# Mutational analysis of a helical minibinder against an actinomycete AAA-type ATPase

A tryptophan flanked by aliphatic side chains and ringed by arginines was the most distinctive residue of the binding site. The target was an ATPase AAA-type core domain-containing protein from Actinomycetes, and the starting design was a 63-residue minibinder that contacted it through two helices.

Target sequence: MRRVLVVGGPGSGKTTLARTLATALGVPHHDLDRVAYRAGAPDAPFHDRVRVGDDVRRASAADIAATEGWVADGLYAGWTGPLRDAADLIVWLDPPARVALCRVLRRAVAHRCRGGRDWDLRSVWRVARGARSYRSRPVGTADELRARDSANGSRTLAAFLRPAADTVVRCGSAAEVRRAVGRIVSAG

Starting binder sequence: SSEKWEQFDELWDETYEAFEAVLARRENGDDDDEDEEAEDAFFEERLFAMHKLYLEIKEEENA

All structures and binding outcomes described here were computational predictions, not measurements. In each round, a script applied mutations to the best design so far, called the current lead.

In the starting model, binder residues W12, T15, F19, F43 and M50 surrounded that tryptophan, target W125. Binder F8, L47 and F48 covered an adjoining nonpolar strip running from target L101 to C113, while acidic side chains paired with the surrounding arginines.

## Round 1: W12->F

W12->F reduced predicted binding. In the binder's first helix, W12 had rested against target L101, W125, A128, R129 and R132. The smaller phenylalanine may have filled this space less well among the starting neighbours, but the variant could not be placed reliably and was dropped.

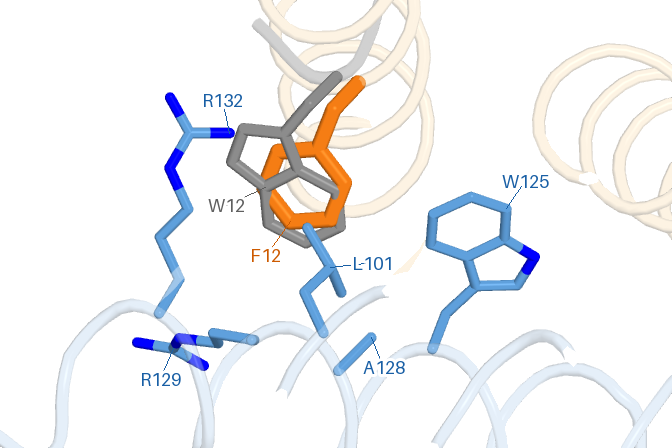
Binder mutation W12->F, with the old side chain in gray, the new one in orange, and target L101, W125, A128, R129 and R132 in blue. Here and below, any dashes link polar atoms that lie close in one sampled model; some don't hold up in repeat predictions, and the text doesn't count them.

## Round 2: R26->K/D40->L/L47->E

The R26->K/D40->L/L47->E variant was predicted to bind more weakly than the starting design. Binder R26 had lain near target R122, D40 against L121, and L47 against L105 and V109. No dependable binding mode emerged. A carboxylate at position 47 probably suited its nonpolar surroundings poorly, although that mutation was not tested alone.

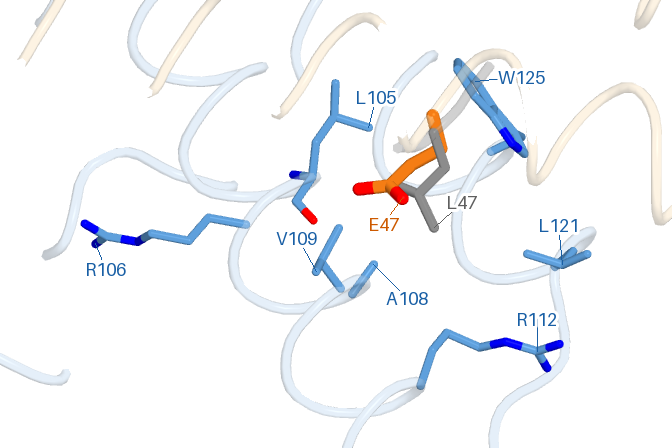
L47->E, overlaid on the earlier pose, near target L105, V109, L121 and W125.

## Round 3: W12->Y/M50->L

Predicted binding was also reduced by W12->Y/M50->L. The original residues had contacted target W125 from different binder helices, with M50 also reaching target L105. Altering both may have disturbed the fit around the tryptophan, but the modelled complex was too uncertain to show this.

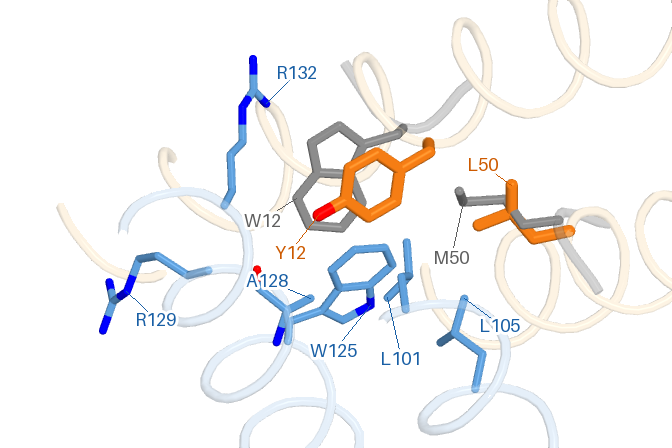
W12->Y/M50->L with target L101, L105, W125 and R132.

## Round 4: R26->N/E39->D/H51->F

Together, R26->N/E39->D/H51->F weakened predicted binding. In the second helix, binder H51 had leaned on target R106 and V109, whereas E39 had no stable partner. The mutations removed a positive charge near target R122, shortened an acid and made a polar ring nonpolar. Without a reliable docked structure, the cause remained unresolved.

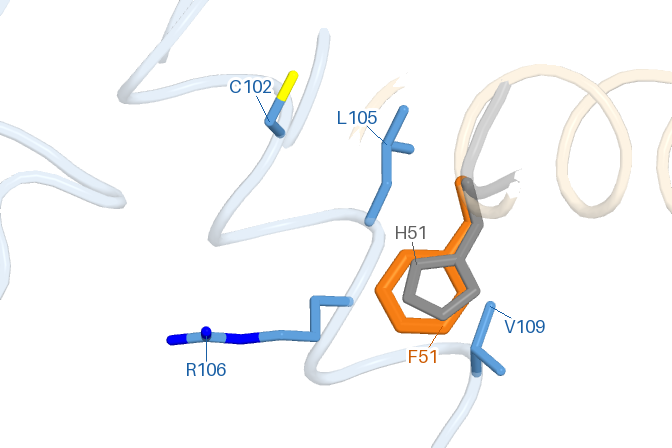
H51->F, superimposed on the earlier pose, beside target C102, L105, R106 and V109.

## Round 5: T15->F

With T15->F, the binder was predicted to bind more weakly, so the starting design remained the current lead. Binder T15 had sat directly against target W125. The variant had no well-defined placement, possibly because a phenyl ring needed more room than this position offered.

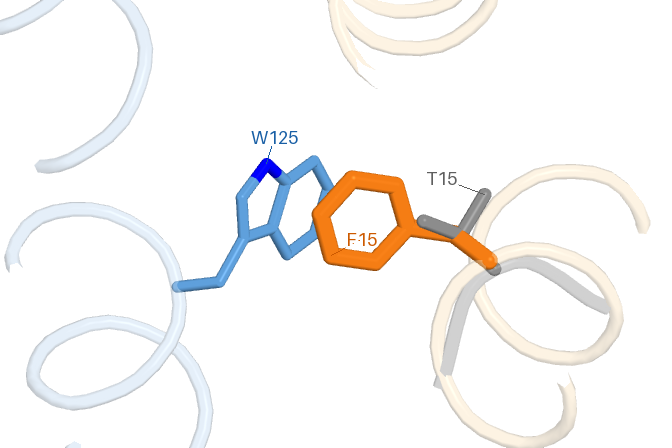
T15->F, laid onto the earlier pose, next to target W125.

## Round 6: W12->F/Y16->D/E20->D

W12->F/Y16->D/E20->D improved predicted binding, and all three mutations were carried forward. Binder Y16 had simply rested against target R129, whereas D16 formed a salt bridge with it and a hydrogen bond to W125. Binder D20 preserved the existing bridge to R129, and F12 kept the contacts of W12 except that with R129. Elsewhere, binder F19 gained target R126 and R129, E39 paired with R122, and M50 lost L105.

Because W12->F alone had been unfavourable, its effect appeared to depend on its neighbours. The new polar bonds of D16 were a plausible source of the gain, but no variant isolated them.

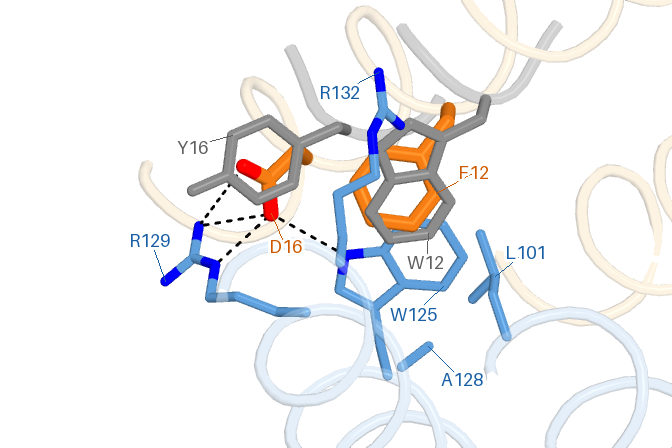
W12->F/Y16->D with target L101, W125, A128, R129 and R132.

## Round 7: D33->G/Y54->E

The D33->G/Y54->E variant was predicted to bind more tightly and became the current lead. Binder E54 retained the tyrosine's contact with target C102 and added a salt bridge to R106. This pairing may have outweighed the loss of the bridge from binder D9 to target R98 and the approach of binder K58 to the like-charged R106. Loop position 33 made no consistent target contact before or after, although an indirect effect of glycine could not be excluded.

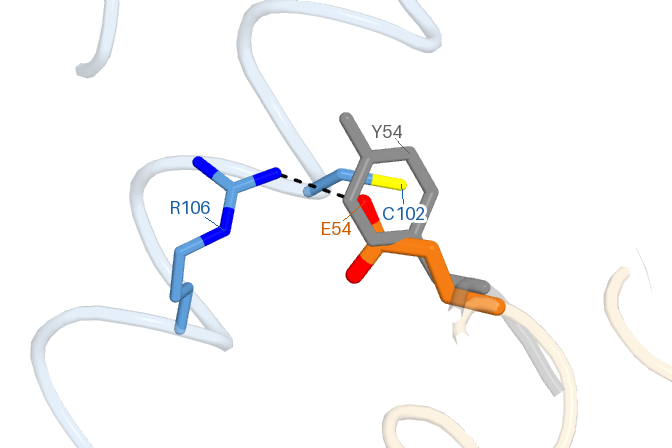
Y54->E beside target C102 and R106.

## Round 8: M50->L

M50->L left predicted binding essentially unchanged and was not retained. Leucine contacted target L105 and W125 as methionine had, and binder D9 regained its bridge to target R98. Either hydrophobic side chain seemed adequate, which suggested that W12->Y had been the liability in round 3, albeit in a different background.

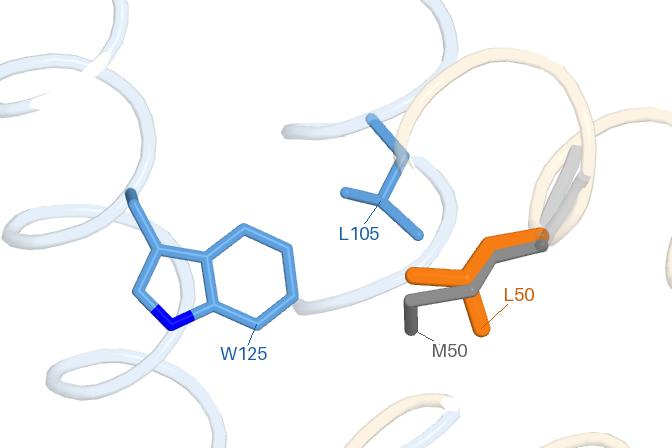
M50->L with target L105 and W125.

## Round 9: R26->W

Predicted binding was sharply reduced by R26->W. Binder R26 had been close to target R122, so removing its charge might have been expected to relieve repulsion. Instead, the variant had no credible bound arrangement. The contacts did not explain this loss.

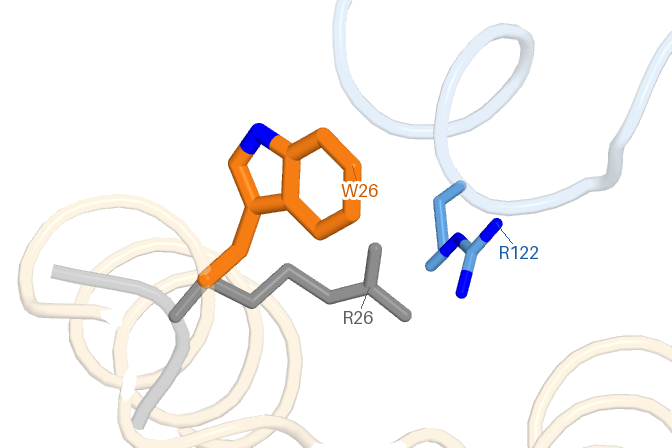
R26->W, overlaid on the earlier pose, near target R122.

## Round 10: F8->L/F12->E/M50->I

The F8->L/F12->E/M50->I variant was predicted to bind far more weakly. In the current lead, binder F8 covered target L101, C102 and L105, F12 lay among L101, W125, A128, R129 and R132, and M50 spanned L105 and W125. The variant could not be positioned with confidence. Removing two aromatic rings and introducing a charge probably disrupted the hydrophobic centre of the interface.

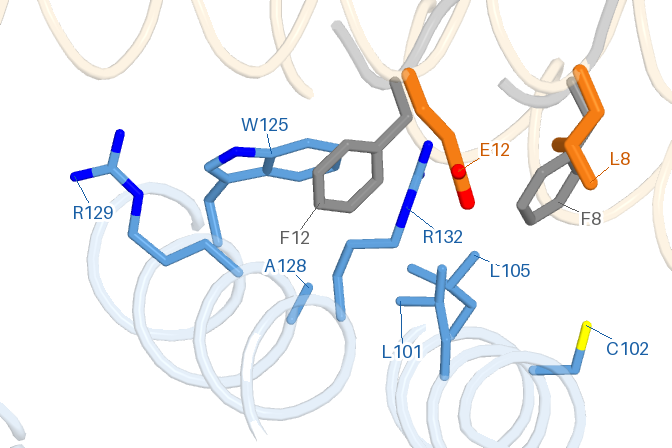
F8->L/F12->E, superimposed on the earlier pose, with target L101, C102, L105, W125 and A128.

## Round 11: F8->S/L23->D

F8->S/L23->D greatly reduced predicted binding. Binder S8 held none of the phenylalanine's contacts with target L101, C102 and L105. Binder L23 had only grazed target R126 and R129, and D23 gained a salt bridge to R122. The added charge pair apparently could not make up for the lost nonpolar packing.

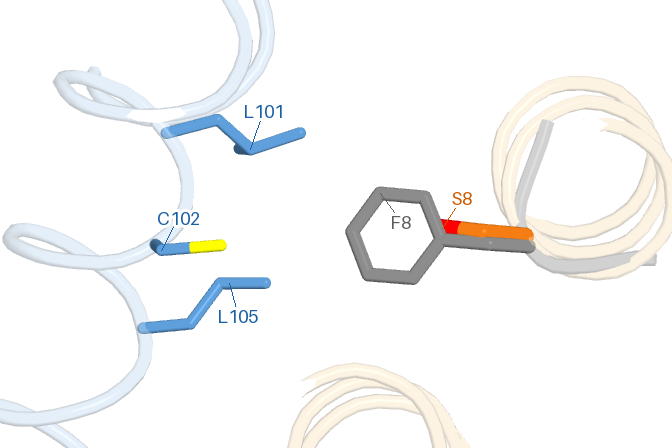
F8->S with target L101, C102 and L105.

## Round 12: F8->M/E54->D

Weaker binding was predicted for F8->M/E54->D. Binder M8 lost target L101 and only brushed C102 and L105, while D54 kept both the C102 contact and the R106 bridge. Binder D16 also stopped packing against target R129. These changes pointed tentatively to position 8, where a flexible chain seemed a poor substitute for a broad ring.

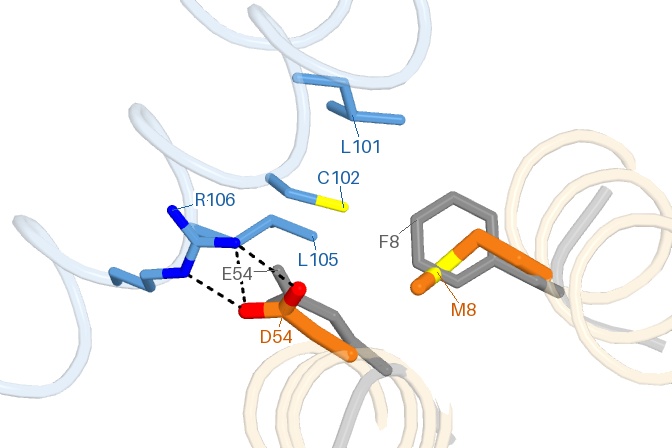
F8->M/E54->D with target L101, C102, L105 and R106.

## Round 13: F12->N/E39->N

F12->N/E39->N caused a large reduction in predicted binding. Binder N12 touched only target R132, giving up L101, W125, A128 and R129, and N39 lost a marginal contact with R122. Nearby binder acids rearranged, with D9 switching from target R132 to R98 and D16 pairing with R132. The small polar amide at position 12 was the likelier cause, since it could not cover the nonpolar surface.

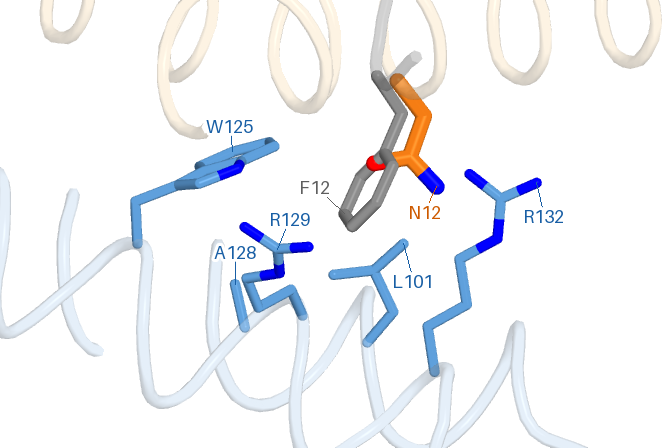
F12->N among target L101, W125, A128, R129 and R132.

## Round 14: F12->Y/T15->S/E54->Y

The F12->Y/T15->S/E54->Y variant was predicted to bind more weakly, leaving the round 7 design as the current lead. Binder Y12 kept target L101, W125 and R132 but lost A128 and R129, while S15 still touched W125. Restoring Y54 removed the salt bridge to target R106, and binder D13 lost its bridge to R132. Both the missing charge pairs and the added hydroxyl at position 12 could have contributed.

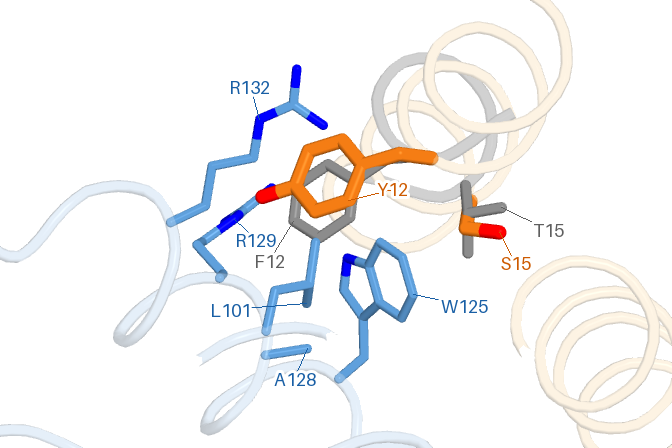
F12->Y/T15->S with target L101, W125, A128, R129 and R132.

## Round 15: L47->I

L47->I greatly improved predicted binding and was carried forward. Binder L47 had contacted target L105, A108 and V109, whereas I47 kept L105 and reached L121 and W125. Isoleucine branches closer to the backbone, and this shape probably fitted better between the two target helices.

Binder D9 also regained its bridge to target R98, D16 exchanged packing on R129 for a backbone hydrogen bond, and E36 settled against R122. Binder D40 lost its packing against target L121.

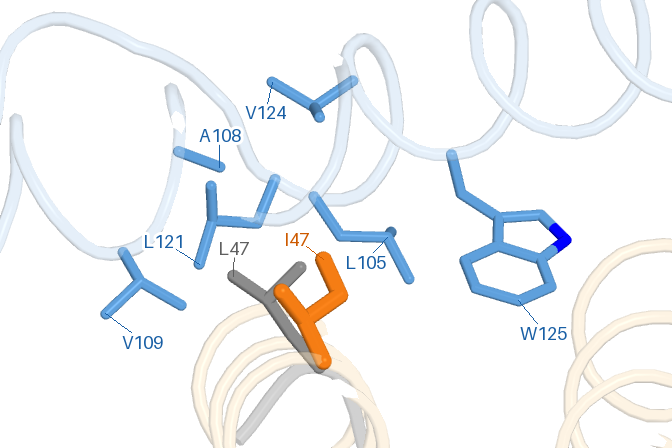
L47->I with target L105, A108, V109, L121, V124 and W125.

## Round 16: V22->I/D40->A/I47->W

Much weaker binding was predicted for V22->I/D40->A/I47->W. Binder position 22 remained barely in reach of target R122. Binder A40 touched target L121 and removed a like charge near D120, but gave up a salt bridge to R112 and a hydrogen bond to the L121 backbone. W47 added target A108 and V124, yet binder E36, E39 and F43 all lost packing against R122. The bulky indole may have displaced the second helix, although losing the bonds of D40 was also a plausible cause.

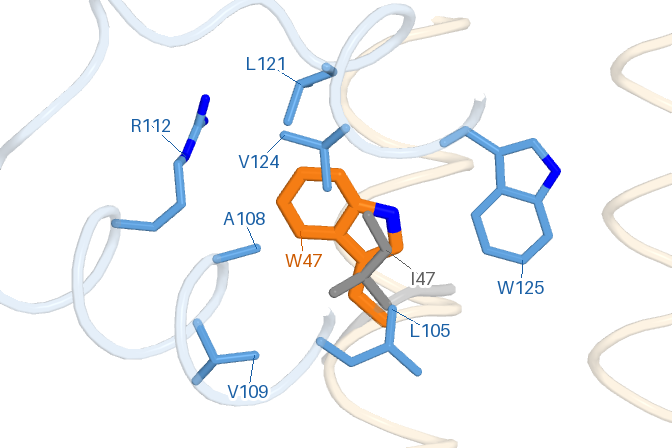
I47->W with target L105, A108, L121, V124 and W125.

## Final design and interface requirements

The best design came from round 15. It carried W12->F/Y16->D/E20->D/D33->G/L47->I/Y54->E, had a confidently modelled interface, and was predicted to bind far more tightly than the starting design.

Final binder sequence: SSEKWEQFDELFDETDEAFDAVLARRENGDDDGEDEEAEDAFFEERIFAMHKLELEIKEEENA

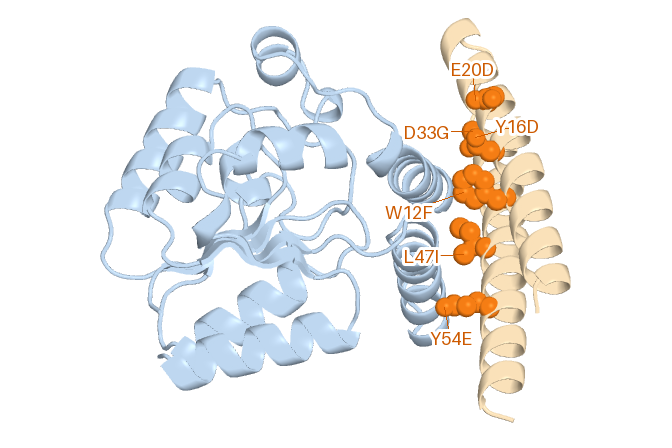
The final complex, with the target in pale blue, the binder in pale orange and the mutated side chains as orange spheres.

The predictions favoured a closely fitted hydrophobic centre over target L101, L105, L121 and W125. On the binder, this meant phenylalanine at 8, isoleucine at 47, methionine or leucine at 50, and phenylalanine at 12 when accompanied by D16 and D20. T15 and the unmutated F19 and F43 completed the enclosure of W125. Around this centre, the favoured designs matched binder acids to target arginines, notably D16 and D20 to R129, D40 to R112, and E54 to R106.

The predictions disfavoured variants with nonaromatic residues at 8 or 12, tyrosine at 12, a large ring at 15 or 47, or an acid at 47, although most of these were tested only in combination. Every variant that replaced R26 also fared worse, for reasons that remained unclear. Overall, the models favoured adding charge pairs at the rim only while the central packing was preserved.